Side-chain swaps in a minibinder for a GCN5-related N-acetyltransferase

The starting design is a 66-residue helical minibinder that rests its first and third helices against a GCN5-related N-acetyltransferase from Eubacteriales. Everything said here about structure and binding comes from computational prediction, not measurement.

Target sequence: MVELRPVDKNNIDDVLTLEVHEYQKSYVSTVAESLAQAYAYNDNAYPFAVYSGDEIVGFIMMGYYEVKQYYTLWKFLIDKDHQRRGYGRQALALGIKFLKDRFDVDSVYTGVVPGNAVANRLYRSVGFVPTGLIELGMEEMRLVLSQEGQ

Starting binder sequence: MSRKERERELFKELIRELFDLHAEAAERGEPPDKEELAELVREFIERAEDPENKELLEKVLKEVQQ

Predicted complex (target, then binder):
Amino acid sequence: MVELRPVDKNNIDDVLTLEVHEYQKSYVSTVAESLAQAYAYNDNAYPFAVYSGDEIVGFIMMGYYEVKQYYTLWKFLIDKDHQRRGYGRQALALGIKFLKDRFDVDSVYTGVVPGNAVANRLYRSVGFVPTGLIELGMEEMRLVLSQEGQ
Amino acid sequence: MSRKERERELFKELIRELFDLHAEAAERGEPPDKEELAELVREFIERAEDPENKELLEKVLKEVQQ
Repeated sequence: MVELRPVDKNNIDDVLTLEVHEYQKSYVSTVAESLAQAYAYNDNAYPFAVYSGDEIVGFIMMGYYEVKQYYTLWKFLIDKDHQRRGYGRQALALGIKFLKDRFDVDSVYTGVVPGNAVANRLYRSVGFVPTGLIELGMEEMRLVLSQEGQ
Repeated sequence: MSRKERERELFKELIRELFDLHAEAAERGEPPDKEELAELVREFIERAEDPENKELLEKVLKEVQQ
């Protein structure tokens, strides 16, 4: 099982070691670049380290996009040596839960670079559907969250 | 070392230094010093070679000054 931990002084050096495979680098920002964006958009970025036990396996950053007034999966990567073990799906589920628990959202949005079939397949498998819009070179997708309980 | 690799290492260095400044302030029970953060970011803006990276760092600078 994975957990999300805030990025802080105690794990930052480990977080900065994360990387994807070479062929994936055109689809994914580096963690350092993503954290600089978190600084630049301080009130609207929620970065997390992804852990399996005591081992860091990935990075996920949720966000709020003020222009469109919605919450997003903004940055997401699993370390090249830990891919294809279900960690990505688990981390994504926790990030979506964070948004629902923290902000009571009805939908989560994301963008996928055309050609990134792995990410596209993952997002569709959890229920993201293309909205039909392309923004900044990325296909916009929406996940509608089901209402449970009262 | 290629230009892209230098820029990636530059961002790693900046992020580490930003976290160090926040941690030092937290040890004193204080918020980080905004002037100190801004001076750090300005140094990195000067060192960056990629115009898009400079633009991102200018946004970081604006935010840390608030």

Along the binder's first helix, F11, I15 and F19 cover a largely nonpolar stretch of the target that includes I12, L16, A32 and A36. Binder R16 forms a salt bridge with target D13, and binder H22 hydrogen-bonds to target Y39. The third helix lies along the target from A36 to N42. Each trial alters the template, meaning the best design so far, and is compared with it.

The first trial swaps E to R at position 27 and V to G at position 64. The old glutamate grazes target K9, and the valine grazes target Y39. The variant ranks lower. R27 finds no lasting partner, G64 stays marginally near Y39, and binder L37 takes up contact with that tyrosine as I15 loses it. A positive charge near a lysine may be unwelcome, and glycine tends to loosen a helix, so either swap could be responsible.

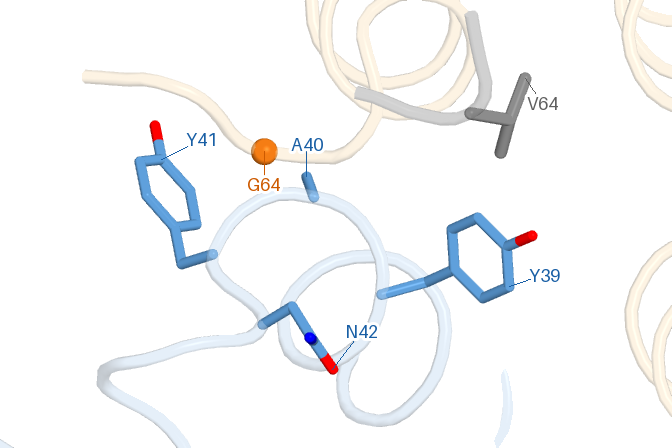
V to G at position 64 near target Y39, A40, Y41 and N42, with the old binder laid onto the new pose; in close-ups the old side chain is gray, the new one orange and target residues blue. Throughout, dashed lines are the polar contacts of just the one model drawn; some don't hold up in repeat predictions, and the text doesn't count them.

Next come F to Y at position 11 and R to I at position 16. The phenylalanine lies against target A32, E33 and A36, while the arginine pairs with target D13 and leans on L16. The predicted loss is large, and the binder no longer has a reliable placement. Isoleucine cannot form the salt bridge, and tyrosine may push a hydroxyl into a snug site, but the effects cannot be separated.

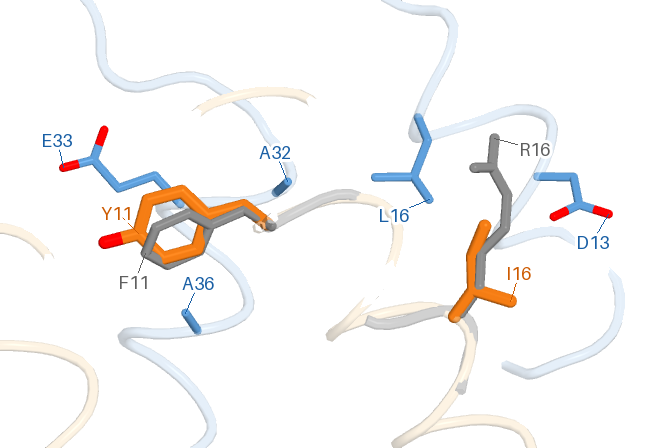
F to Y at position 11 and R to I at position 16, with target D13, L16, A32, E33 and A36.

The third trial changes L to F at position 14 and A to E at position 26, where neither old residue keeps contact with the target. The pair is predicted to strengthen binding and enters the template. E26 forms a salt bridge with target K9, and F14 brushes target A36. Binder V64 also settles against target Y39, while I15 leaves it. The new charge pair is an appealing explanation, though the larger ring may help too.

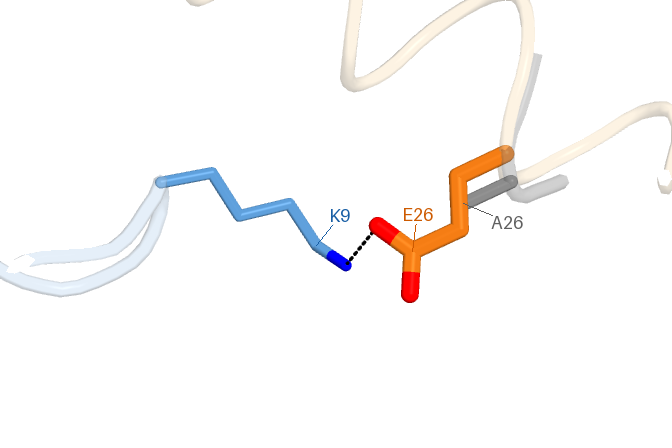
A to E at position 26, beside target K9.

Trial four swaps F to L at position 19 and L to F at position 56. F19 covers target V7, D8 and I12, and L56 sits against target A36 and Q37. This design ranks far lower, with no dependable binding arrangement. Leucine may underfill the first site, or phenylalanine may crowd the second.

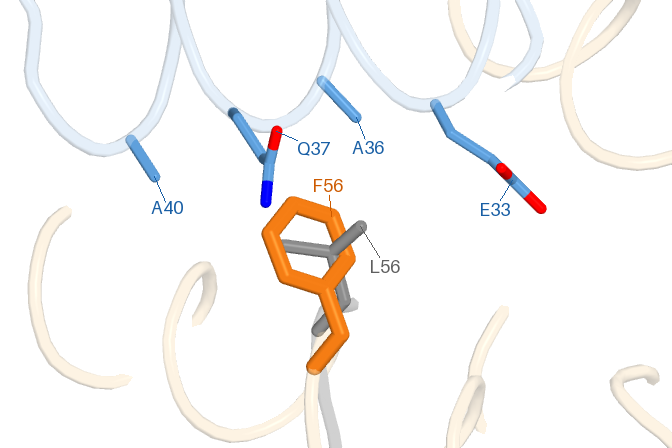
L to F at position 56, with target E33, A36, Q37 and A40.

The fifth trial is a single swap, F to Q at position 14, whose ring only skims target A36. It brings a predicted loss. Q14 has no stable contact, and other binder residues let go as well: R8 of target T30, and I15 of target I12 and L16. A nonpolar side chain here probably supports the neighboring interface despite touching little of the target itself.

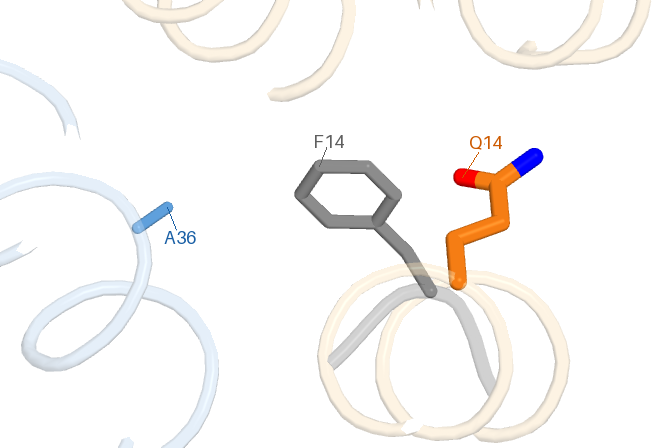
F to Q at position 14, near target A36.

In trial six, the swaps are I to M at position 15 and L to F at position 18. I15 nestles among target I12, L16, A32, L35 and A36, and L18 meets target Y39. Together they are predicted to diminish binding. M15 no longer reaches I12 or L16. F18 still touches Y39, but binder H22 loses its hydrogen bond to that residue. Other contacts come and go, suggesting that the new shapes shift the fit even though both remain hydrophobic.

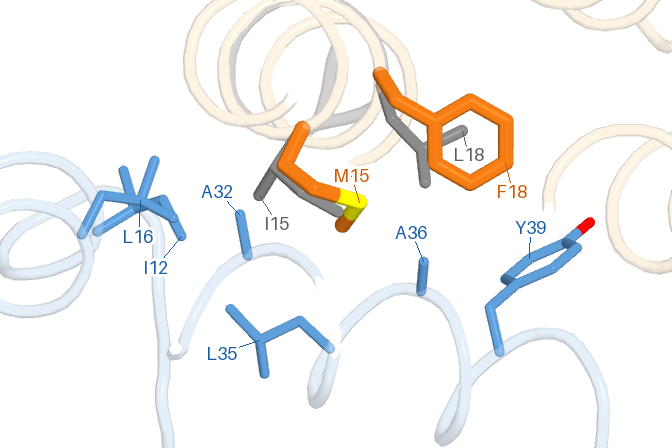
I to M at position 15 and L to F at position 18, with target I12, L16, A32, L35, A36 and Y39.

Trial seven combines I to D at position 15, in that same hydrophobic patch, with L to Q at position 37, a second-helix residue in faint contact with target Y39. A large predicted loss follows, and the binder's position becomes uncertain. Burying aspartate among nonpolar groups is costly and is the likelier cause, although glutamine could also disturb the binder's own packing.

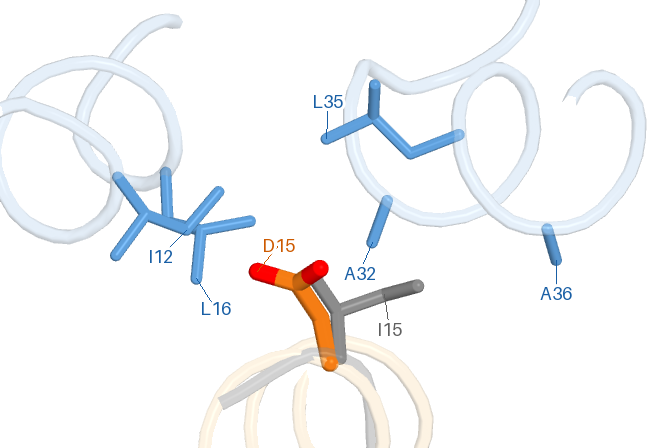
I to D at position 15 among target I12, L16, A32, L35 and A36, with the variant laid onto the earlier design's pose.

The eighth trial makes S to T at position 2 and E to P at position 26. The serine is in a loop and has no regular target partner, whereas the glutamate pairs with target K9. The result ranks much lower. Neither new residue engages the target, so the salt bridge is gone. Proline also lacks the backbone NH that a helix uses for hydrogen bonding, which may add to the damage.

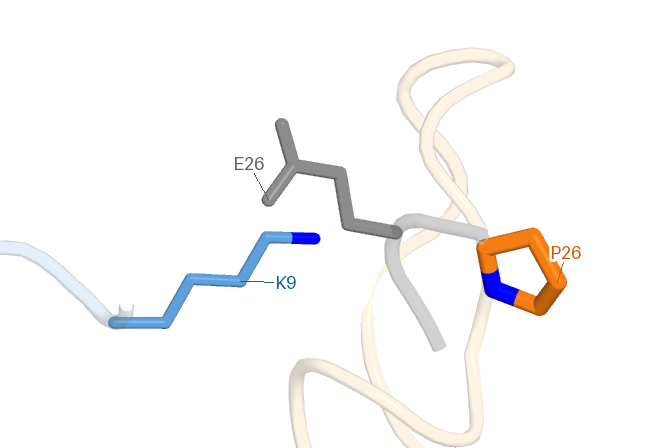
E to P at position 26, beside target K9.

Trial nine tries F to W at position 11 and E to D at position 63. F11 rests on target A32, E33 and A36, and E63 now hydrogen-bonds to target N42. These swaps are predicted to weaken binding. W11 keeps the same partners, but D63 loses the hydrogen bond and only grazes target A40, while binder V64 slips off target Y39. Aspartate is plausibly too short for the job, though a cost from the bulkier tryptophan cannot be excluded.

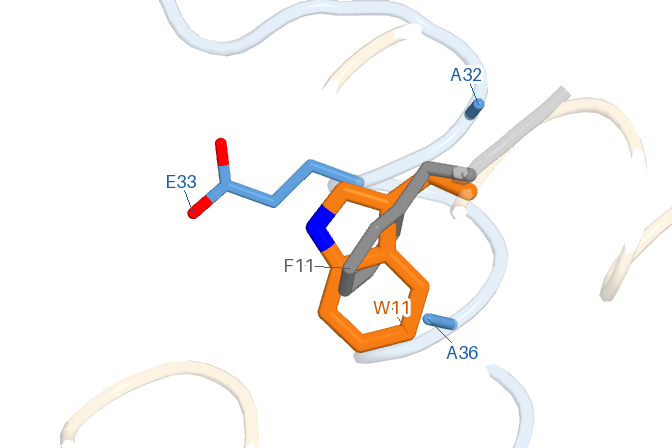
F to W at position 11, against target A32, E33 and A36.

The tenth trial pairs F to L at position 19 with L to G at position 56. Again the old residues cover target V7, D8 and I12 and target A36 and Q37, respectively. The predicted loss is severe, and no trustworthy pose emerges. Glycine removes a packing side chain and may destabilize the third helix. Since trial four shares L19, suspicion also falls on losing the ring, but both trials alter position 56 as well.

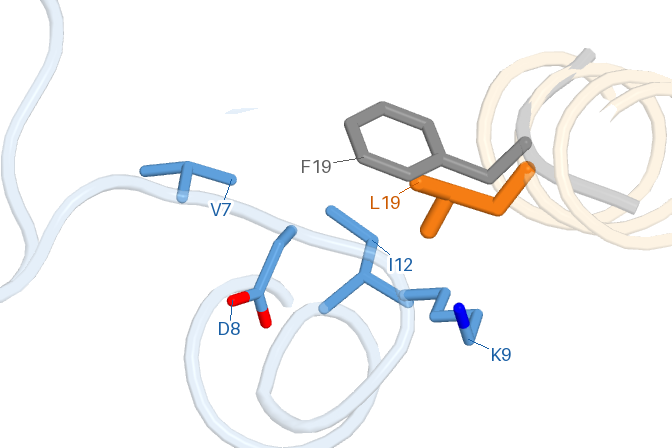
F to L at position 19 with target V7, D8, K9 and I12, the variant laid onto the earlier design's pose.

Trial eleven introduces R to W at position 8 and E to Y at position 26. R8 touches target T30 and sits near the similarly charged K25, while E26 pairs with target K9. The variant is predicted to weaken binding greatly. W8 lies against K25 and T30, but Y26 holds nothing. Any relief from charge repulsion seems to be outweighed, perhaps by the lost salt bridge, which is also missing in trial eight.

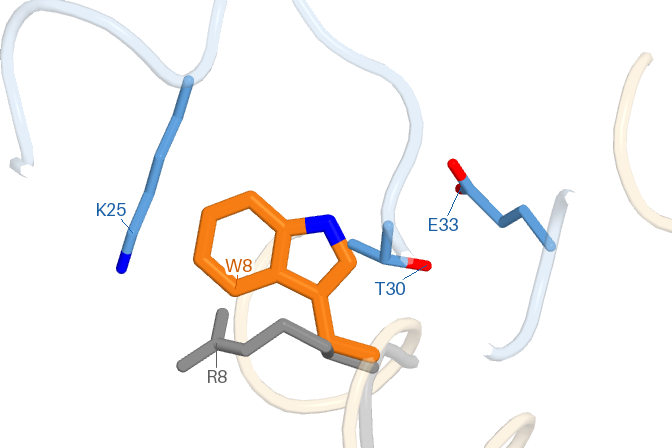
R to W at position 8, with target K25, T30 and E33.

In trial twelve, E to A at position 9 accompanies F to Y at position 19. The glutamate has no persistent target contact, and the phenylalanine covers target V7, D8 and I12. This is a predicted gain, and both swaps are carried forward. Y19 keeps those partners, binder A9 stays off the target, and binder E63 adds contact with target Y39. The contacts do not clearly explain the gain; the hydroxyl may suit the patch's polar edge, or alanine may steady the helix.

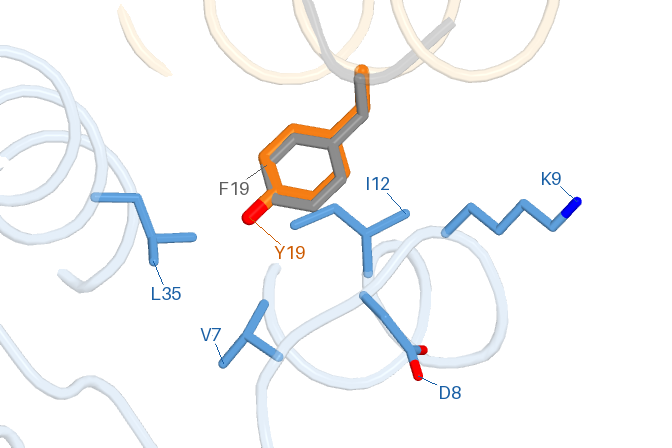
F to Y at position 19, with target V7, D8, K9, I12 and L35.

Trial thirteen swaps K to I at position 12 and A to L at position 23. In the template, K12 hydrogen-bonds to the backbone of target L16, and A23 touches target K9. The new design ranks lower. Binder I12 still meets L16 but cannot make the hydrogen bond, and L23 stays against K9. The missing bond may account for the loss, or leucine may be too bulky where alanine fits.

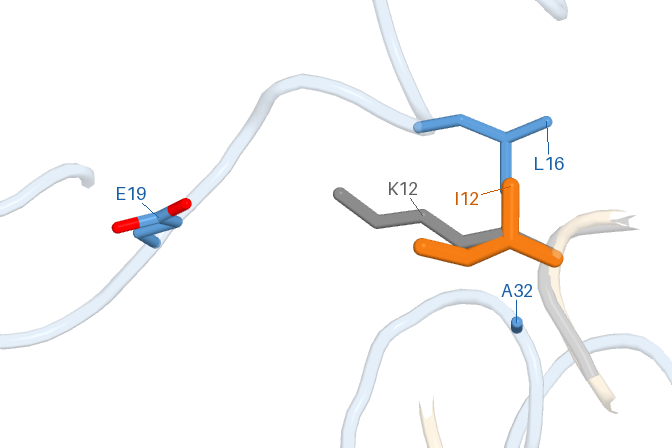
K to I at position 12, with target L16, E19 and A32.

Trial fourteen makes Y to L at position 19 and A to L at position 23, replacing residues that touch target V7, D8 and I12 and target K9, respectively. Binding is predicted to diminish sharply. L23 keeps its contact, but L19 reaches only I12. Every variant with L19 has fared very poorly, which suggests that an aromatic ring is needed to span this patch, although that swap is never tested alone.

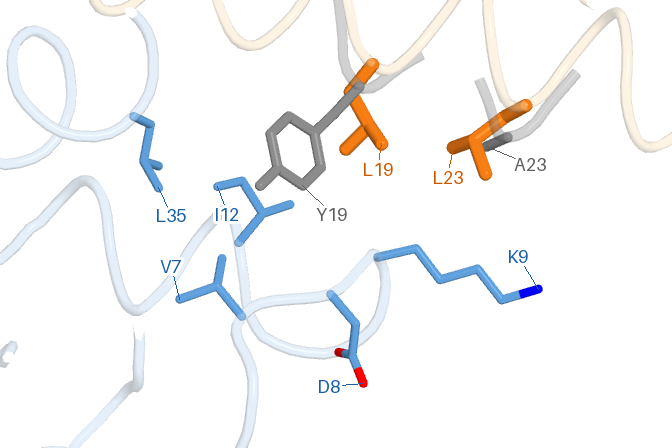
Y to L at position 19 and A to L at position 23, with target V7, D8, K9, I12 and L35.

Trial fifteen changes only K to A at position 59, where the lysine lies against target Y41 and hydrogen-bonds to it. The swap is predicted to boost binding and joins the template. A59 makes just glancing contact with target A40 and Y41, while binder R8 gains contact with target K25. Giving up a hydrogen bond can evidently be worthwhile, perhaps because an exposed bond contributes little and alanine favors a helix.

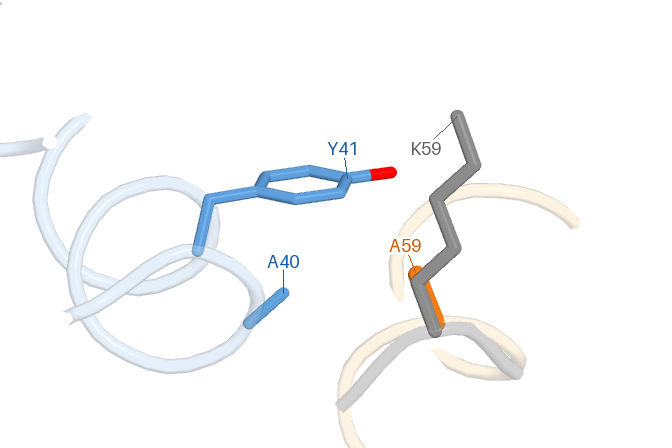
K to A at position 59, near target A40 and Y41.

Trial sixteen swaps E to A at position 36 and K to R at position 54, neither of which holds on to the target. The ranking is essentially unchanged, and the template stays as it is. Both new residues also remain clear of the interface, which probably explains the lack of effect.

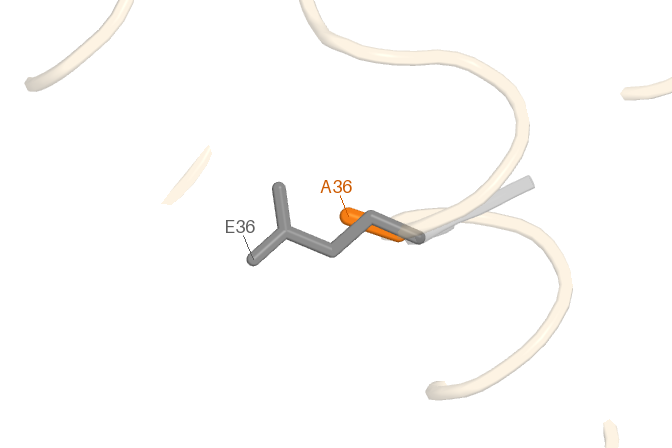
E to A at position 36, with no target residue close enough to be drawn.

The best design overall is the one from trial fifteen, which ranks far higher than the start and has a confidently predicted interface. It carries E to A at position 9, L to F at 14, F to Y at 19, A to E at 26 and K to A at 59.

Final binder sequence: MSRKERERALFKEFIRELYDLHAEAEERGEPPDKEELAELVREFIERAEDPENKELLEAVLKEVQQ

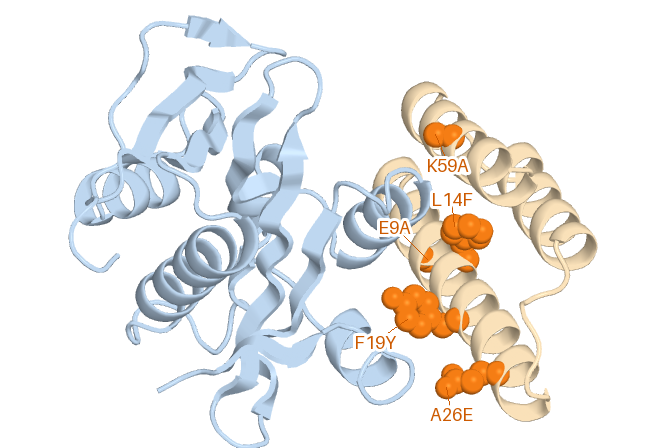
The whole final complex, with the target pale blue, the binder pale orange and side chains that differ from the start as orange spheres.

For this target, the predictions favor a closely fitted nonpolar center on the binder's first helix: phenylalanine at 11 over target A32 and A36, isoleucine at 15 reaching target I12 and L16, a supporting phenylalanine at 14, and an aromatic ring at 19 across target V7, D8 and I12. Binder L18, H22, V60 and V64 gather around target Y39, and L56 covers target A36 and Q37. Around the rim, they favor glutamate at 26 for target K9, arginine at 16 for target D13, lysine at 12 for the backbone of target L16, glutamate at 63 for target N42, and a small residue at 59.

The predictions argue against charge at 15, glutamine at 14, leucine at 19, loss of the acid at 26, and proline or glycine in the contacting helices. Extra bulk at 11, 18, 23 or 56 also appears only in lower-ranked designs. Most of these preferences come from paired swaps, so the firmest are those tested alone: phenylalanine over glutamine at 14, and alanine over lysine at 59.